The target is a DUF5069 domain-containing protein from Pelagicoccus.

Target sequence: MNIRLPSEKLFGIYHLGRFIDKAHLKNQGKLSEEYLASFCSPKGLDGLFIDFFKLDQEEFLEAVANSSDTARDQEIVSWVLSKVSEEQIEEWNEFAFNLGRPGTPSRERFEQVLPVKYPNLPPDFPGTVFEAIEADEKN

Starting nanobody, numbered sequentially along the chain: QVQLVESGGGLVQAGGSLRLSCAASGFTFPIKKMAWYRQAPGKEREWVAAIRTRDGDTKYADSVKGRFTISRDNAKNTVYLQMNSLKPEDTAVYYCYVFALERYWGQGTQVTVSA

Computed backbone of the complex, before any changes:
Amino acid sequence: MNIRLPSEKLFGIYHLGRFIDKAHLKNQGKLSEEYLASFCSPKGLDGLFIDFFKLDQEEFLEAVANSSDTARDQEIVSWVLSKVSEEQIEEWNEFAFNLGRPGTPSRERFEQVLPVKYPNLPPDFPGTVFEAIEADEKN
Amino acid sequence: QVQLVESGGGLVQAGGSLRLSCAASGFTFPIKKMAWYRQAPGKEREWVAAIRTRDGDTKYADSVKGRFTISRDNAKNTVYLQMNSLKPEDTAVYYCYVFALERYWGQGTQVTVSA
């Protein structure tokens, strides 16, 4: 299963490329059970993305489902940019990049989910959510 | 722990003025932006004004431009909204907003403008 990392920007937006890849695989029935269980969870990156930009989750999923195979990224980026300002994107990128970082408000919850969601990482893993996903998927 | 404490709301006649304040405390990361939003009954929360802390750059929604002024006291981490020439359509709950790695919202303060 080949999905982009959340740290890879699509049109300057963290996580959007990964979110599109997961939604497309889900529509094809090819998203693994592990990823399907957390798909659009309110406290995961998918749900946080939707909430941060005040997007309609069903509208986003429908947009991906109706997108063309040759222009999906461009079509979804256009949809997002029609609803979201450059300033909101800058805030999202700073928020998402720092999610789970030690000393931030999100760290405590992230430490609680680390052993359940990333059992192959050290229980005291010092990195962010982005770094945990990258480390987990390289194994 | 982070706190945003709003004050200055109330009842005022059309054409009057109010000054809102929001005191921010407990932040361990630099505050990047402070702003005011408002929400009228039955409507979505809307942006009103913002100030960037780095250089003091200010921006305003078209509906308040020329009537409202956002300002900041850097020493006290306090943002103000001076509201002049108030109209009944300015009636709303006004929310303080801060961005510092994450988004933070105040509890809101009611502003009611009577005809």

All structures and changes in binding described here are a model's predictions, not experimental observations.

What happens when L101Q and R103Y are made together in the binder's CDR3 loop? Computed binding goes down. The binder's L101 rests against the target's E94 and N98, whereas glutamine keeps only N98. The binder's R103 lies against the target's F52, hydrogen-bonds to its backbone and forms a salt bridge with E91. Tyrosine instead hydrogen-bonds to the target's D51 and packs against F52 and F95.

Elsewhere, the binder's E102 gains a hydrogen bond to the backbone of the target's S106. The binder's W105 meets the target's K54, but the binder's R45 also comes near that like charge. The lost salt bridge may matter, though the swaps cannot be judged separately. The starting design remains the running best.

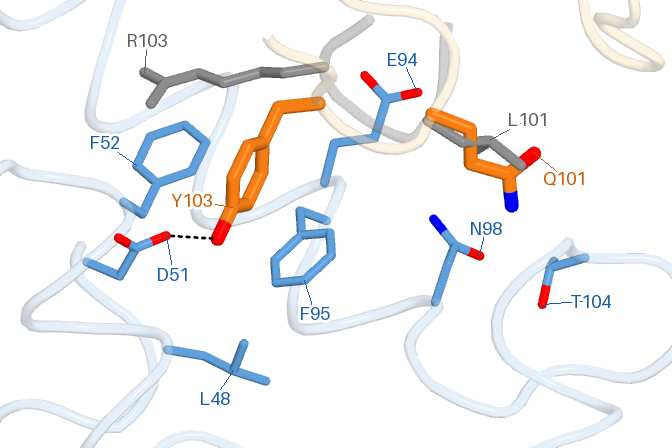
L101Q and R103Y near the target's D51, F52, F95 and N98, with old side chains in gray, new ones in orange and target residues in blue. Each close-up shows one of several predicted models, with close polar atoms joined by dashes; the description keeps to bonds found in a majority of the models.

How does the binder fare with K33Y in CDR1 and F99N in CDR3? It ranks far lower, and the model finds no reliable way to place it on the target. In the running best, the binder's K33 forms a salt bridge with the target's E91, and the binder's F99 lies against E91 and E94 on the same helix. The swaps remove both a complementary charge and a broad ring, and either loss could be responsible.

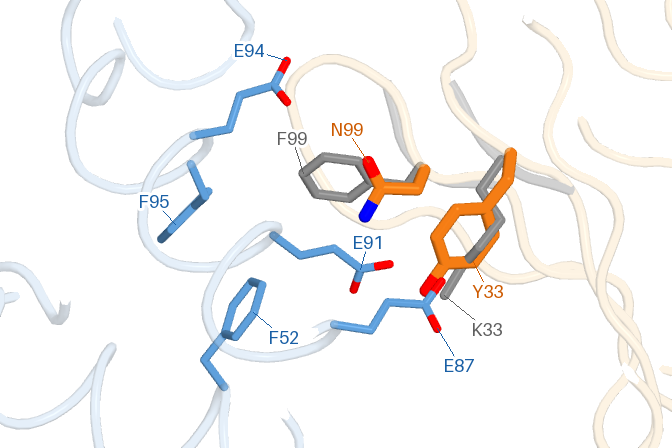
K33Y and F99N laid onto the earlier design's pose, near the target's E87, E91 and E94.

What does F29Y do in the binder's CDR1? It is predicted to be harmless, with no clear gain. Tyrosine sits against the target's loop residues G103 and T104 just as phenylalanine does, and the binder's Y97 picks up packing against the target's E91. The added hydroxyl seems to find room but no useful partner, and the running best keeps F29.

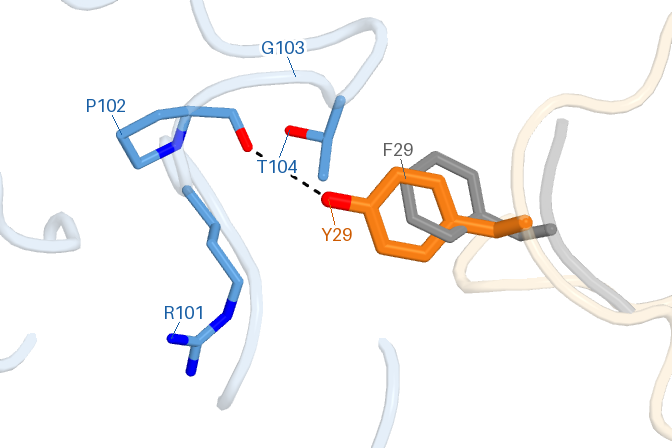
F29Y beside the target's G103 and T104.

What about F99N on its own? The predicted effect is strongly negative, and no dependable bound structure emerges. This swap is therefore damaging even without K33Y. The binder's phenylalanine probably covers the carbon-rich stems of the target's E91 and E94, which a small, polar asparagine would do poorly. Even acidic residues can offer a surface for nonpolar packing.

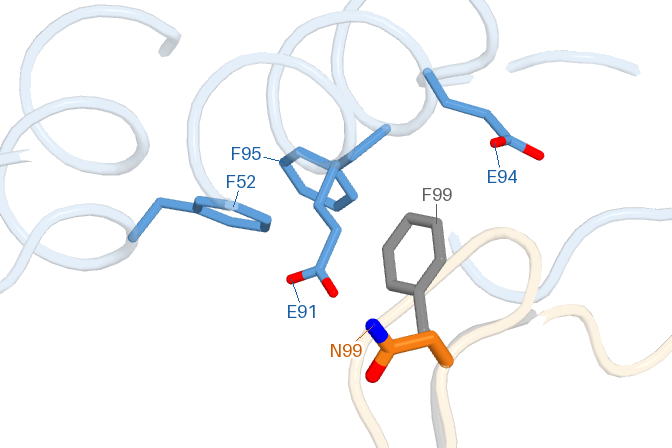
F99N laid onto the earlier design's pose, near the target's F52, E91, E94 and F95.

What comes of R103K in the binder? Computed binding drops sharply, and the model cannot settle on a placement. Lysine keeps the positive charge, so charge alone appears insufficient. Arginine's flat guanidinium group can donate hydrogen bonds in several directions, which may let it engage both the target's E91 and the backbone of F52 while lying against F52. Lysine's compact amino tip is less suited to that combined job.

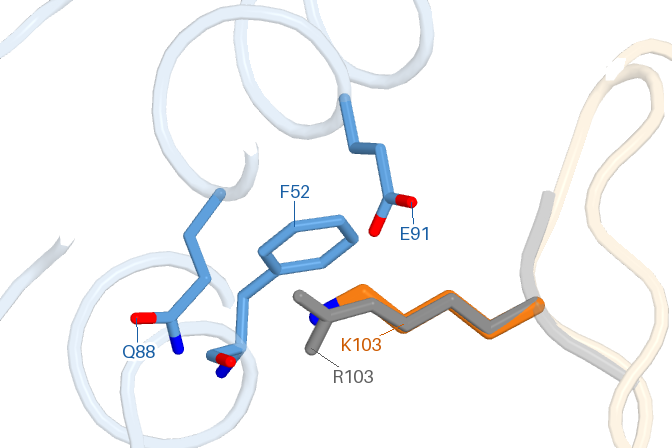
R103K laid onto the earlier design's pose, near the target's F52, Q88 and E91.

How do the neighboring CDR3 swaps L101K and E102D work out? The pair is computed to be highly unfavorable, leaving the binder's position uncertain. Beforehand, the binder's L101 contacts the target's E94 and N98, and the binder's E102 lies against the target's F95 and P105. Lysine brings charge to a packing site, while aspartate shortens the reach of its neighbor. This design cannot show how much each contributes.

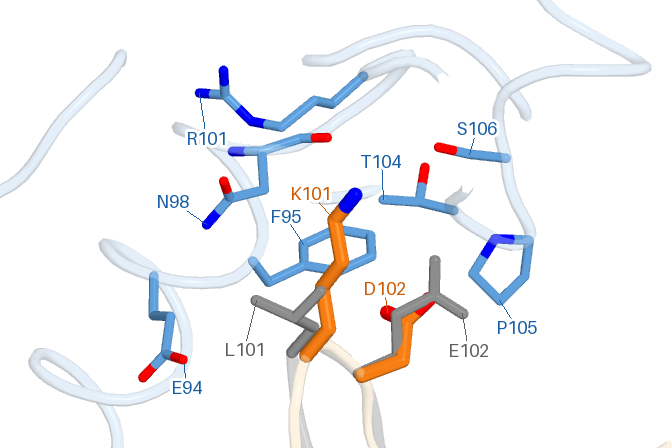
L101K and E102D laid onto the earlier design's pose, near the target's E94, F95, N98 and P105.

Does F29I make a difference? The design ranks about level with the running best. Where the binder's phenylalanine packs against the target's G103 and T104, the branched isoleucine only grazes G103 and P105. Since the looser contact costs so little, the ring probably adds little here.

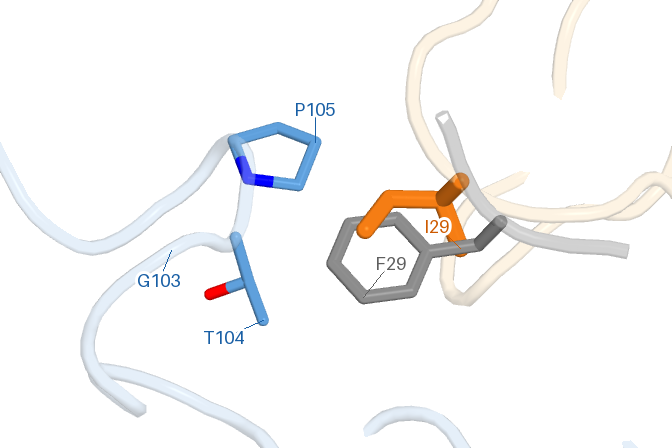
F29I beside the target's G103, T104 and P105.

And F29L, at the same binder position? Computed binding is essentially unchanged. Leucine likewise trades the ring's packing for a light touch on the target's G103 and P105, while the binder's Y97 gains packing against the target's E91. Position 29 appears to accept aromatic and aliphatic side chains alike. The starting design is still the running best.

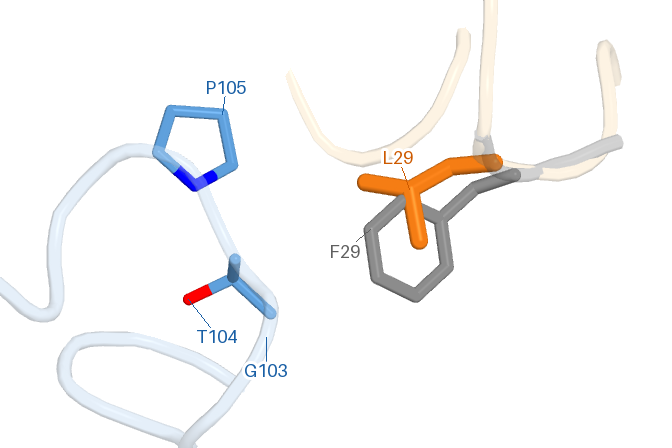
F29L beside the target's G103, T104 and P105.

What does L101K do by itself? It is predicted to be very harmful, with no trustworthy model of the complex. A lysine on the binder might seem a natural partner for the target's E94, but the leucine it replaces meets E94 and N98 through packing. A charged tip may be costly to bury there, and the target's own R101 is nearby. The swap is damaging enough that the earlier pairing says little about E102D.

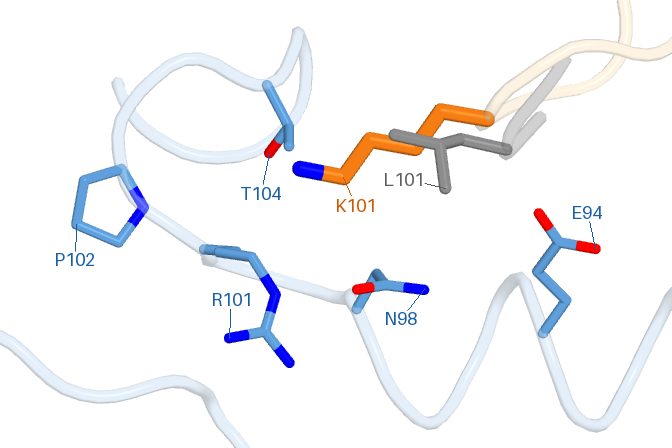
L101K laid onto the earlier design's pose, near the target's E94, N98 and R101.

What if the binder takes both F29Y and F99Y? This design ranks much lower and has no convincing bound arrangement. The original rings lie against the target's G103 and T104 from position 29, and against E91 and E94 from position 99. Because F29Y alone is neutral in the predictions, suspicion falls on the hydroxyl added at 99.

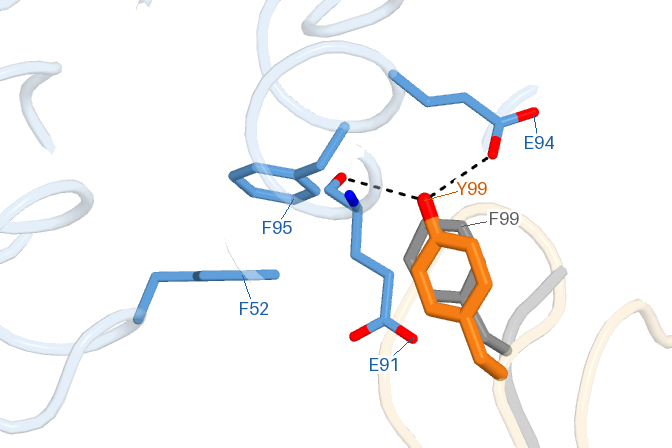
F99Y near the target's F52, E91, E94 and F95.

How does R54S in CDR2 fare alongside L101I in CDR3? Computed binding goes up, and this design becomes the running best, carrying both swaps forward. Neither arginine nor serine at the binder's position 54 makes a lasting contact with the target. At 101, isoleucine keeps leucine's packing against the target's N98 but gives up E94. These contacts do not explain the gain, and neither swap can be credited alone.

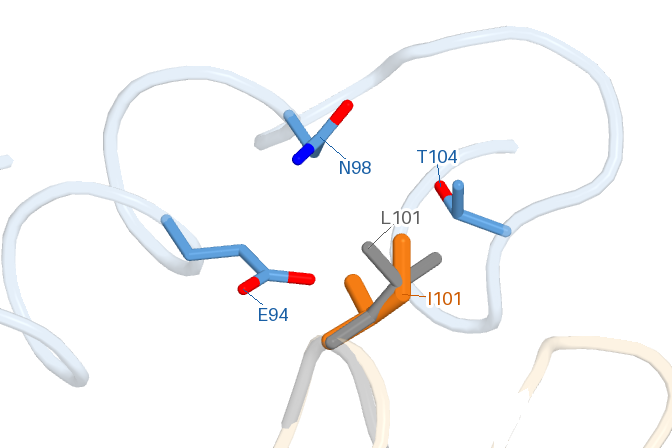
L101I near the target's E94, N98 and T104.

What follows from adding F29Y and I101A to this binder? The predicted effect is negative. Tyrosine at 29 preserves the contacts with the target's G103 and T104. Alanine at 101, however, loses isoleucine's packing against the target's N98 and merely brushes E94 and F95. Given the earlier neutral result for F29Y, the shortened side chain is the likelier cause. The running best keeps F29 and I101.

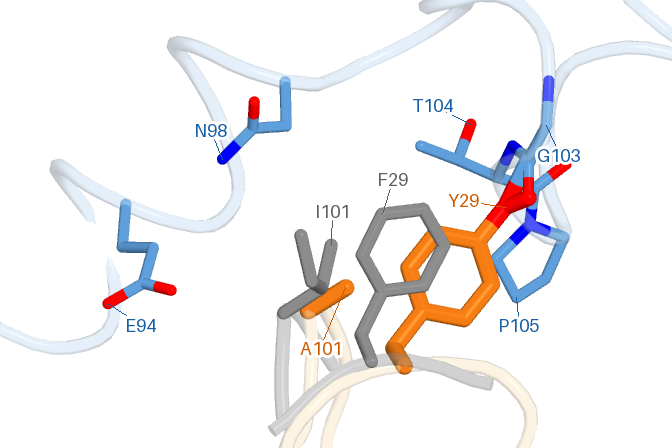
F29Y and I101A near the target's N98, G103 and T104.

Where do F29S and E102L leave the binder? Computed binding falls steeply, and the model offers no credible placement. Serine removes the ring that meets the target's G103 and T104. Leucine replaces the glutamate lying against the target's F95 and P105, and although a nonpolar residue might seem to suit those partners, it also changes shape and charge. Neither swap is tested alone, so the cause stays open.

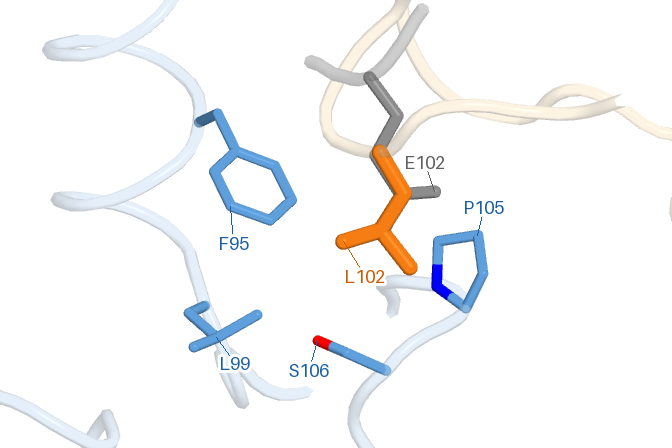
E102L near the target's F95, P105 and S106.

What is the effect of I101Y in the binder? It is predicted to be helpful, and this design takes over as the running best. Isoleucine packs only against the target's N98, whereas tyrosine also reaches T104 and P105. The larger ring probably helps by spanning the space between the target's helix and the adjoining loop. Meanwhile, the binder's F29 shifts from the target's G103 and T104 to P105, and the binder's K33 adds packing against the target's E91.

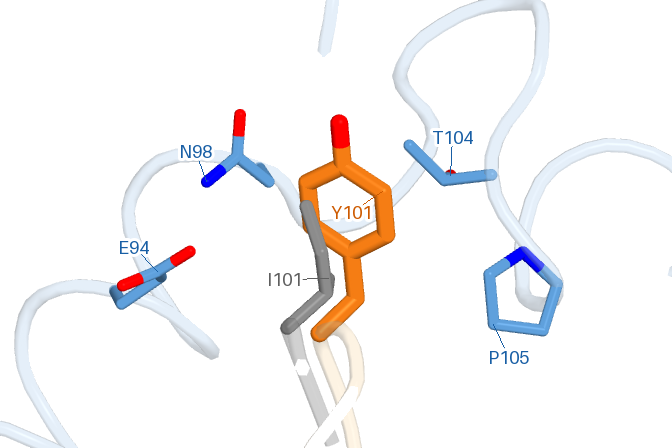
I101Y near the target's E94, N98, T104 and P105.

How does F99Y do as a single swap in this binder? It is computed to be very unfavorable, and the complex can no longer be modelled with confidence. Phenylalanine packs against the target's E91 and E94, and tyrosine differs only by a hydroxyl. Together with the asparagine result, this suggests a snug site that suits a nonpolar ring and has little tolerance for a polar group. The running best keeps F99.

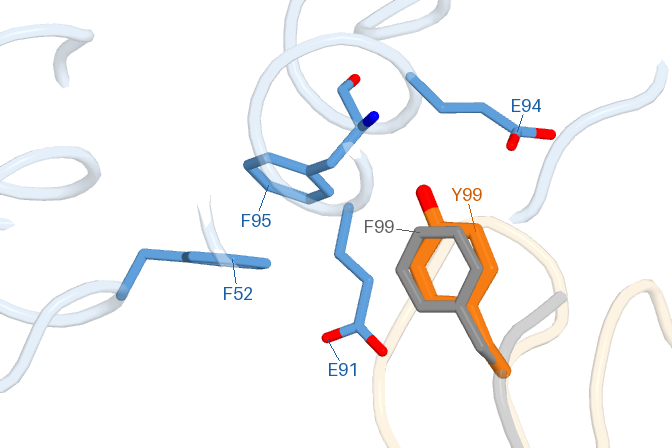
F99Y near the target's F52, E91, E94 and F95.

Which design comes out best overall? It is the one carrying R54S and L101Y relative to the start. It ranks far higher than the starting nanobody, and its predicted interface is of moderate confidence.

Final sequence: QVQLVESGGGLVQAGGSLRLSCAASGFTFPIKKMAWYRQAPGKEREWVAAIRTSDGDTKYADSVKGRFTISRDNAKNTVYLQMNSLKPEDTAVYYCYVFAYERYWGQGTQVTVSA

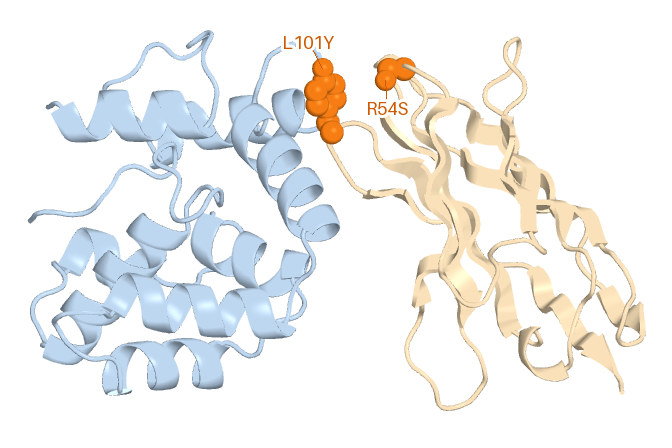
The whole final complex, with the target in pale blue, the binder in pale orange and the side chains that differ from the start as orange spheres.

What does this target want from a binder? The predictions favor positive charges and close packing around its acidic helical surface. The binder's K32 pairs with the target's E94, K33 pairs with E87 and E91, and Y97 hydrogen-bonds to E91, though none of these binder residues is varied alone. The clearest preferences are phenylalanine at binder position 99, against the target's E91 and E94, and arginine at 103, engaging the target's F52 and E91.

Binder position 101 favors a bulky, uncharged side chain, with tyrosine reaching the target's N98, T104 and P105. Glutamate at 102, against the target's F95 and P105, is the cautious choice, since its replacements appear only in pairs. Position 29 tolerates several sizeable hydrophobic residues, and the value of serine at 54 is unresolved. The predictions argue against asparagine or tyrosine at 99, lysine at 101 or 103, and probably alanine at 101.